# A nanobody against an SRPBCC family protein

The target is an SRPBCC family protein from an Alphaproteobacteria bacterium.

Target sequence: MHRLLHATAGFVVAAVLSCPAQAAVNDAAANGFSVTETAHIAAGPDKVYAELIAPSHWWSAAHSYSKDAANFSLDAKAGGCWTEKLPDGGAVCHLTVTFVDPGKSLVLHGGLGPLSGLGIAGALTYELKAANGGTDITMTYNVGGYLKDGLAAFAPPVDHVLGEQLARLKARIETGSPETK

Starting nanobody, numbered sequentially along the chain: QVQLQESGGGLVAAGGSLRLSCAASGNLDGGTIMGWYRQAPGKERELVASIYGETGIYYADSVKGRFTISRDNAKNTVYLAMASLKPEDTAVYYCAAFQFGPGGRRLLRRRLRGYWGQGTQVTVSS

Modelled complex:
């Protein structure tokens, strides 16, 4: 392999200054699944954390009920909500914050999108570590509940959506725009 | 209203290959999860592989490296290419599709719809 160069820990290739976000289904079973997404972001942990808690800047409107990311907000304190405002005065609390350590960690609990209506919920964990002049961010979602034919088939779409959103966070921070190529 | 029809099963010697096909009719949208499940005699039905979009692919550990799931959106068809088959792979293989209804405020609790084929037998002789 290679040899060299660069760049960094625990993955492949090309390197170098701007590693792509990485995604993986860790485990999938009838009663739940676990996915992890990782990225290196070329900014310090305090800046990464500040954008992380502002999902209106980076979360895709395609993965929203209102189709408008400006309706998202996150109250980053224990008991706060990741909220989406809806037309006609409604609102959704997508996730409840269960732990904050500013610049280091954020833990939220809830279902993602349509899974929440089925009684499916999990813990979404963000961990930030200063590394290589920037930040290594790890996002893990461990989810469980009952579904007649099992949850395993839903791991890939959740992995895909979460990986896409982490890549959008990285792009927002590094380029000023969440749009990725 | 979605119907799934599997084909391509049969008897094959250990070490052999088969390709299963699942033709879908009806309205599938791009958010549909397609998968292959199998049920061996006396066992519960288990997920073998699933595909979401073009790159959201999952394989059970027991088949990873030997089976490949793919889809042809123009033909509305999902495939399972099975190689290096073992007697343990003997089962009825089912195609499944899972989709949620449209979003919107009144549809926050969108219904999950699951569709299943009738199954195709794969038998791997030792």

Every structure and binding effect described here is a computed prediction, and nothing has been measured.

## CDR2 and its partners in CDR3

What happens when the starting nanobody, the first template, takes Ser50Gly in CDR2 and Leu108Met in CDR3? The variant scores about level and is not kept. Gly50 gives up serine's packing on target Ala153, and Met108 leaves target Tyr65 and Val92 to graze Ser116 and Gly117. Framework Arg45 also loses its salt bridge to target Asp149. The contacts do not explain why these losses cost so little.

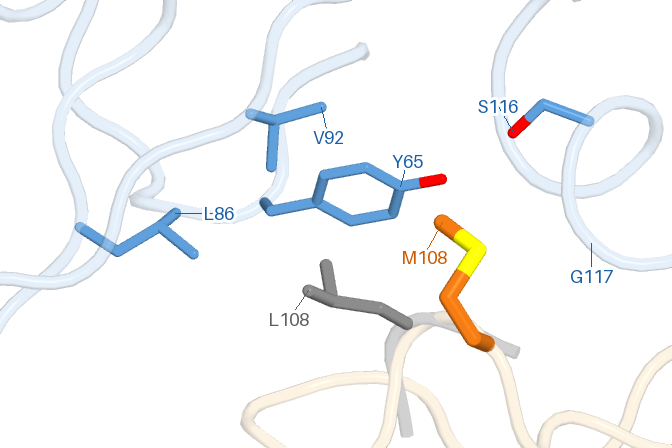
Leu108Met near target Tyr65, Val92, Ser116 and Gly117, with the old side chain gray, the new one orange and target residues blue. Dashes in these pictures mark polar contacts in a single prediction; the text follows the consensus of the predictions, so the two can differ.

How do Gly56Ile and Ile57Arg in CDR2 fare alongside Phe100Leu and Arg109His in CDR3? They score far below the template, with no reliable binding pose. Binder residues 56 and 57 only brush target Pro156 in the template, and Arg109 has no steady partner, but Phe100 lies against target Pro114, Leu118 and Phe154. Removing a ring from that hydrophobic patch is a plausible cause, though any of the four substitutions could contribute.

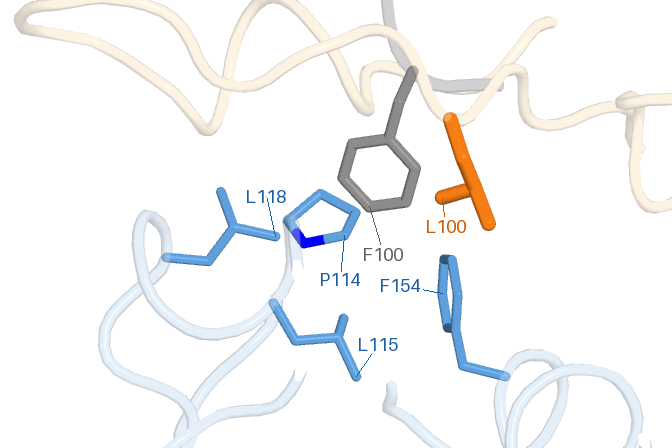
Phe100Leu, overlaid on the template's pose, with target Pro114, Leu115, Leu118 and Phe154.

What do Gly56Glu and Tyr58Thr do in CDR2? The prediction hardly moves, and the template stays. Glu56 reaches target Pro156 and His160 but brings its negative charge close to Asp159. Thr58 keeps target Pro156 while losing tyrosine's contacts with Val25 and Ala28, and binder Phe98 leaves target Asp149. Gains and losses may cancel.

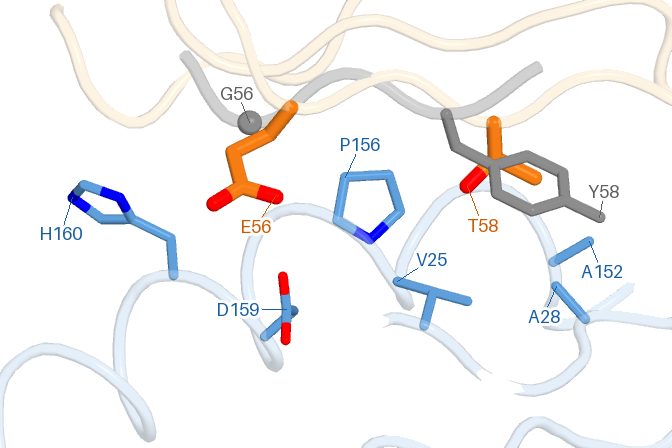
Tyr58Thr and Gly56Glu with target Val25, Ala28, Pro156, Asp159 and His160.

And Tyr58Asn, paired with Phe98His in CDR3? This variant comes out ahead in the prediction and becomes the template. Asn58 also gives up target Val25 and Ala28, but it stays on Pro156 and hydrogen-bonds to the backbone of Ala152. His98 keeps only Phe154 of its former target partners Asp149, Ala153 and Phe154, and binder Leu108 loosens from target Tyr65. A short amide suits an exposed backbone group, so the new bond may help, but its effect cannot be separated from that of His98.

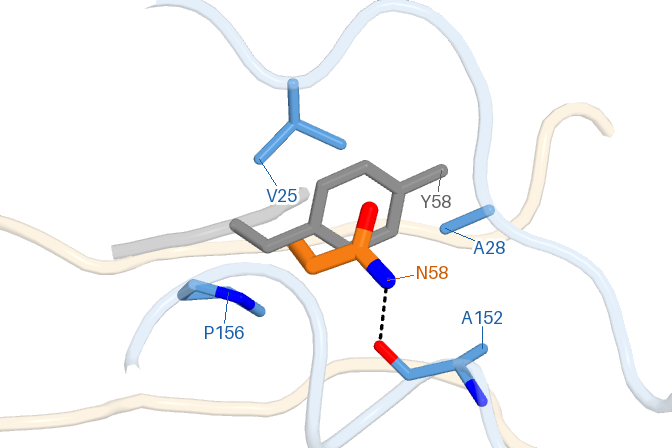
Tyr58Asn with target Val25, Ala28, Ala152 and Pro156.

What follows from adding Gly56Ser and Ile57Thr in CDR2? The pair outperforms the template in silico, and both are carried forward. Ser56 rests on target Pro156, which glycine only skimmed, while Thr57 touches it as lightly as isoleucine did. Binder Ser50 gains a hydrogen bond to the backbone of target Ala153. The small polar side chains may let CDR2 settle more closely against the helix.

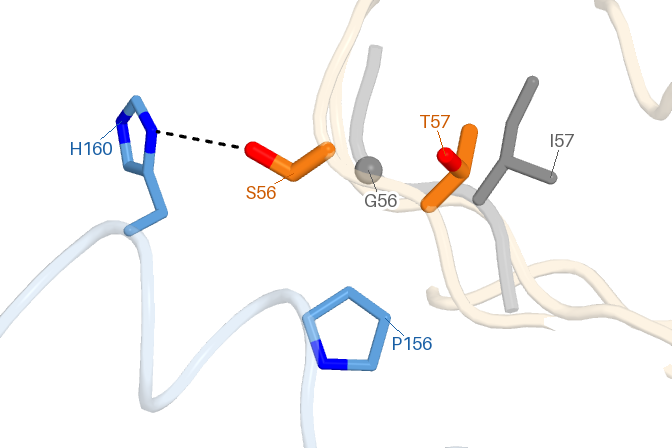
Gly56Ser and Ile57Thr beside target Pro156 and His160.

## CDR3 along the target's loops

Where do Ser56Leu and Thr57Ser in CDR2, with Arg105Lys and Leu112His in CDR3, leave the design? It scores below the template. Leu56 shifts from target Pro156 to His160, and Ser57 remains marginal. Lys105 loses arginine's packing on target Leu86 and Pro87. Of leucine's target partners Leu118, Leu147 and Phe154, His112 retains only Leu118, suggesting that a polar ring fits this greasy patch poorly. Binder Ser50 also loses its hydrogen bond, and Tyr52 leaves target Pro156, so the blame may be shared.

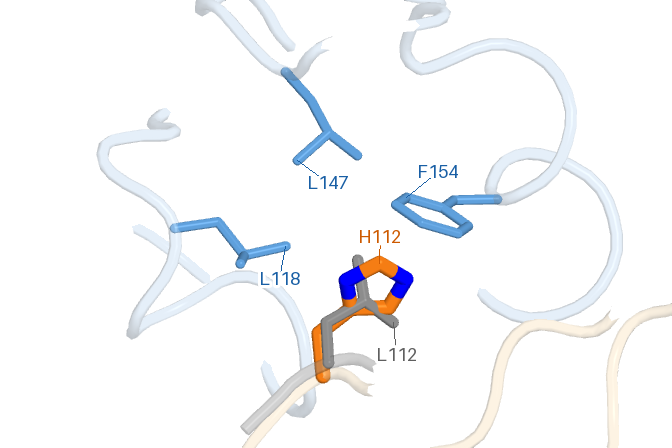
Leu112His with target Leu118, Leu147 and Phe154.

What is the effect of Leu108Tyr and Arg111Val in CDR3? The variant ties with the template in the prediction and is set aside. Tyr108 lies against target Tyr65 and Leu86, where leucine just grazed Tyr65, and binder position 111 has no steady contact either way. The extra packing brings no evident benefit.

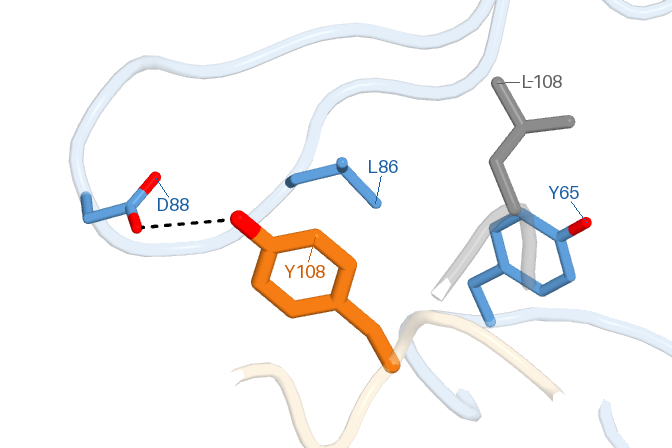
Leu108Tyr near target Tyr65, Leu86 and Asp88, with the template overlaid on the new pose.

How does Arg105Lys fare with Leu112Thr, both in CDR3? The pair underperforms in silico. Lys105 again loses target Leu86 and Pro87. The shorter, more polar Thr112 reaches target Phe154 but not Leu118 or Leu147, and binder Phe100 loses target Leu118 too. Thinner coverage of the hydrophobic patch is a likely cost, although lysine is not ruled out.

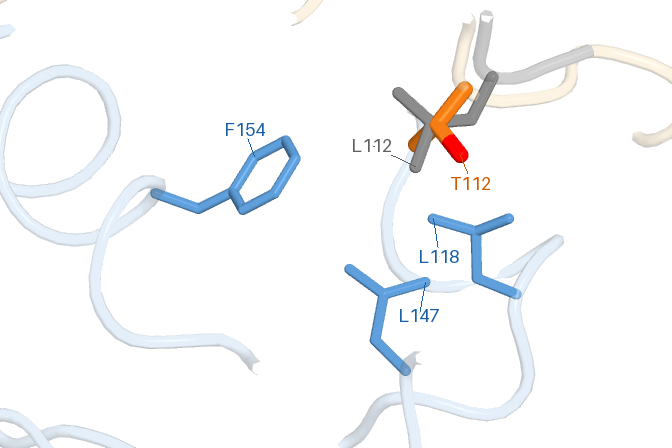
Leu112Thr with target Leu118, Leu147 and Phe154.

## The helix and the patch around target Phe154

What comes of Ile33Pro in CDR1 with Ser50Asp in CDR2? The variant falls far behind in the prediction and finds no dependable pose. In the template, Ile33 covers target Ala153, Phe154 and Pro157, while Ser50 packs on Ala153 and bonds to its backbone. Proline may distort the binder's backbone, and aspartate may bury a charge against a nonpolar surface. Either could be enough.

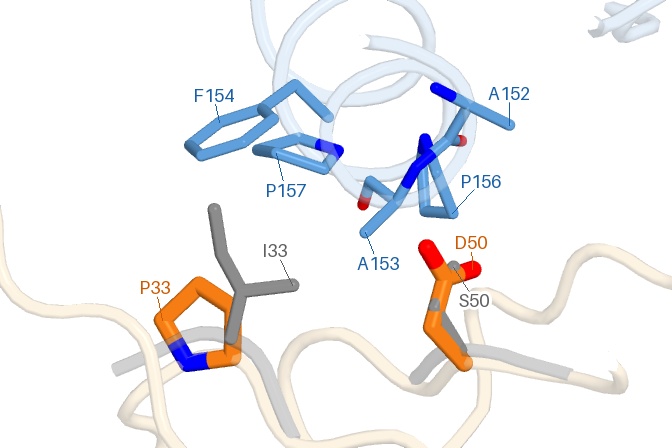
Ile33Pro and Ser50Asp, overlaid on the template's pose, with target Ala153, Phe154 and Pro157.

What about Ser56Gly in CDR2 with Leu112Phe in CDR3? This trial scores below the template. Phe112 keeps leucine's contacts with target Leu118, Leu147 and Phe154. Gly56, however, slackens on target Pro156, and binder Ser50 loses the hydrogen bond that appeared when Ser56 and Thr57 arrived. That points toward Ser56 helping to seat CDR2, though the larger ring at 112 may carry its own cost.

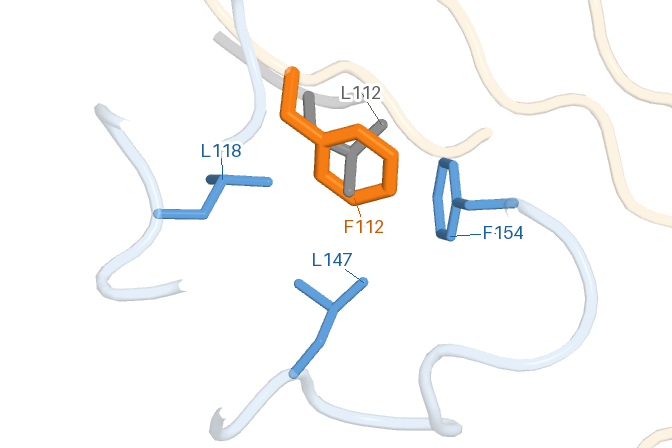
Leu112Phe, here paired with Ser56Gly, beside target Leu118, Leu147 and Phe154.

How does the design respond to Tyr52Thr and Ser56Val in CDR2, plus Arg105Lys and Leu112Phe in CDR3? It underperforms by a wide margin in silico. Tyr52 spans target Pro156, Pro157 and His160 in the template, whereas Thr52 only brushes Pro157. Val56 moves from target Pro156 to His160, Lys105 keeps just a trace of contact with target Pro87, and Phe112 preserves leucine's partners. Binder Ser50 comes off target Ala153, and the Arg45 salt bridge breaks. The grip on the helix appears to unravel, perhaps chiefly for want of the tyrosine ring.

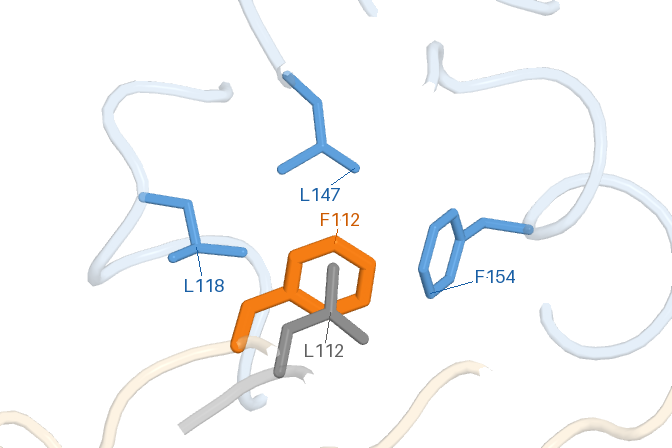
Leu112Phe in the variant carrying Tyr52Thr, with target Leu118, Leu147 and Phe154.

## The target's Tyr65 loop and the helix face

What do Arg105Gly, Leu107Pro, Leu108Tyr and Arg110Tyr do to CDR3? They score on a par with the template and are not adopted. Gly105 releases target Leu86 and Pro87, and Pro107 releases target Tyr65, but Tyr108 covers all three. Tyr110 packs on target Tyr65 and Pro114, where arginine only skimmed Pro114. The rings seem to take over the vacated surface, so Arg105 is replaceable in this setting.

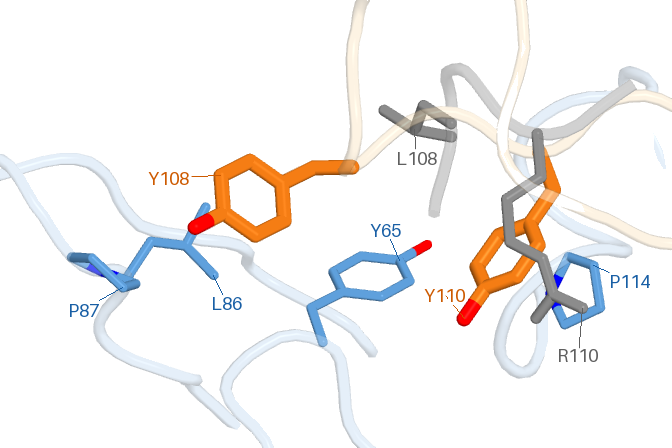
Leu108Tyr and Arg110Tyr near target Tyr65, Leu86, Pro87 and Pro114, with the template overlaid on the new pose.

How do Thr57Val and Asn58Val compare in CDR2? They come out about even in the prediction, leaving the template in place. Val57 lightly touches target Val25 as well as Pro156. Val58 keeps target Pro156 but cannot make asparagine's bond to Ala152, and binder Ile33 slips off target Ala153. The Asn58 bond therefore looks dispensable, perhaps because nonpolar contact compensates.

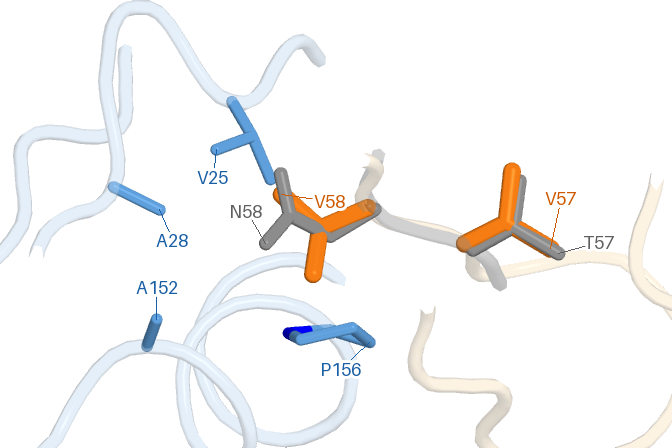
Asn58Val and Thr57Val with target Val25, Ala28, Ala152 and Pro156.

What happens with Ile33Phe in CDR1 and Tyr52Phe in CDR2? The variant scores far below the template, and no credible pose emerges. In the template these residues together cover target Ala153, Phe154, Pro156, Pro157 and His160. Phe52 loses only a hydroxyl, while Phe33 adds considerable bulk, so crowding at 33 is the likelier explanation, though neither is tested alone.

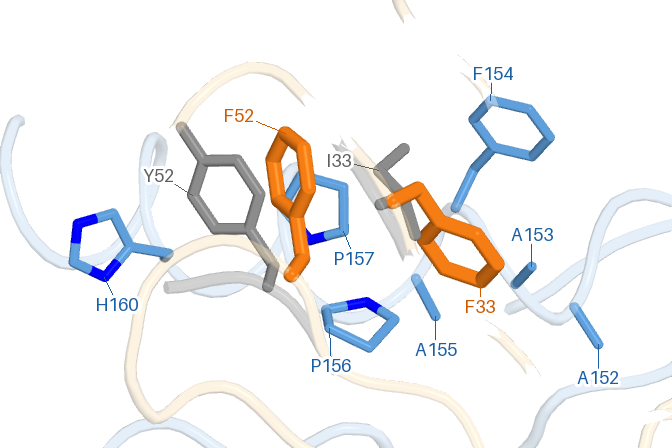
Tyr52Phe and Ile33Phe, overlaid on the template's pose, with target Ala153, Phe154, Pro156, Pro157 and His160.

Where does CDR3 stand with Gly104Arg, Arg105Gly, Leu107Pro and Leu108Tyr? It performs much like the template in silico, and nothing is kept. Arg104 lacks even glycine's slight touch on target Tyr65, and Gly105 and Pro107 have no steady partners. Tyr108 again picks up target Tyr65, Leu86 and Pro87, apparently offsetting what its neighbours give up.

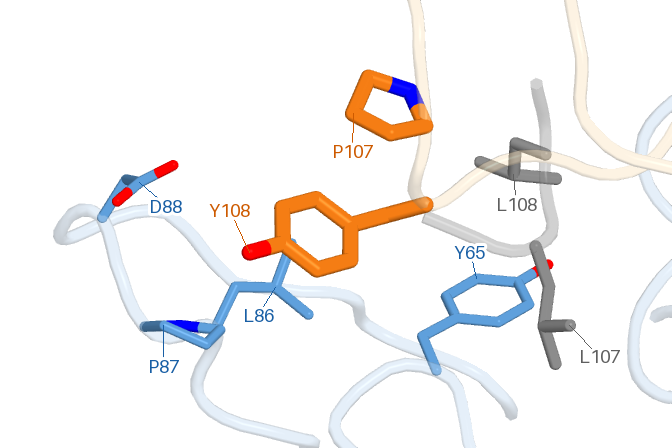
Leu108Tyr and Leu107Pro near target Tyr65, Leu86, Pro87 and Asp88, with the template overlaid on the new pose.

What results from Gly31Asp in CDR1 with Leu107Pro, Leu108Tyr and Arg110Pro in CDR3? The variant scores above the template, and all four are kept. Asp31, like glycine, has no steady contact, and Pro107 leaves target Tyr65. Tyr108 packs on target Leu86 and Pro87 and now hydrogen-bonds to Asp88, while Pro110 trades a faint touch on target Pro114 for packing on Tyr65.

Binder Arg109 also settles on target Tyr65, and new backbone hydrogen bonds join binder Pro102 to target Lys67 and binder Gly104 to target Tyr65. In exchange, binder Ser56 loses its packing on target Pro156, and Phe100 leaves target Leu118. Pro107 and Tyr108 gave no net gain in earlier combinations, so Pro110 may shape the loop for these bonds, although Asp31 and the retained Arg105 could also matter.

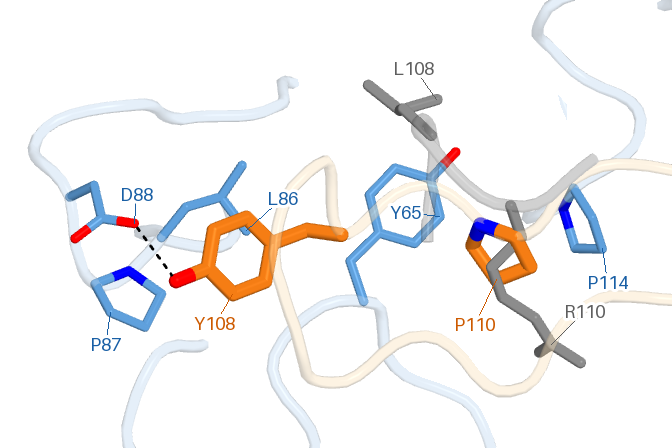
Leu108Tyr and Arg110Pro near target Tyr65, Leu86, Pro87, Asp88 and Pro114, with the template overlaid on the new pose.

## The interface as a whole

This last variant is the best overall, scoring far above the starting nanobody with a confidently predicted interface. It carries Gly31Asp, Gly56Ser, Ile57Thr, Tyr58Asn, Phe98His, Leu107Pro, Leu108Tyr and Arg110Pro.

Final sequence: QVQLQESGGGLVAAGGSLRLSCAASGNLDGDTIMGWYRQAPGKERELVASIYGETSTNYADSVKGRFTISRDNAKNTVYLAMASLKPEDTAVYYCAAHQFGPGGRRPYRPRLRGYWGQGTQVTVSS

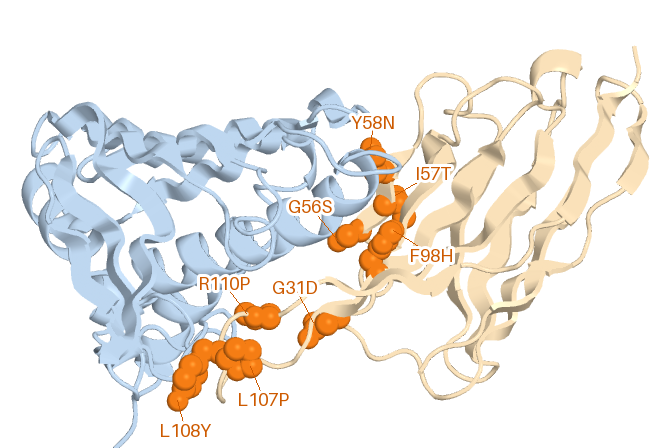
The final complex, with the target pale blue, the binder pale orange and side chains that differ from the start as orange spheres.

On the target's helical stretch from Ala152 to His160, the predictions favor a close fit from binder Ile33, Leu47 and Tyr52, with small polar residues at 50 and 58 bonding to the backbone and serine at 56. Valine is tolerated at 58 alongside Val57. Around target Phe154, they favor His98 and the hydrophobic pair Phe100 and Leu112. Framework Tyr37, Arg45 and Trp116 meet target Asp149.

On the target's loops, the predictions favor a proline-containing CDR3 that bonds to Tyr65 and Lys67 through its backbone, covers Leu86 and Pro87 with Tyr108, and pairs Arg106 with Asp88. Extra aromatic packing there is not enough by itself.

The changes to avoid, each seen only in combination, are proline or phenylalanine at binder position 33, aspartate at 50, larger aliphatic residues at 56, lysine at 105, and replacement of Tyr52, Phe100 or Leu112.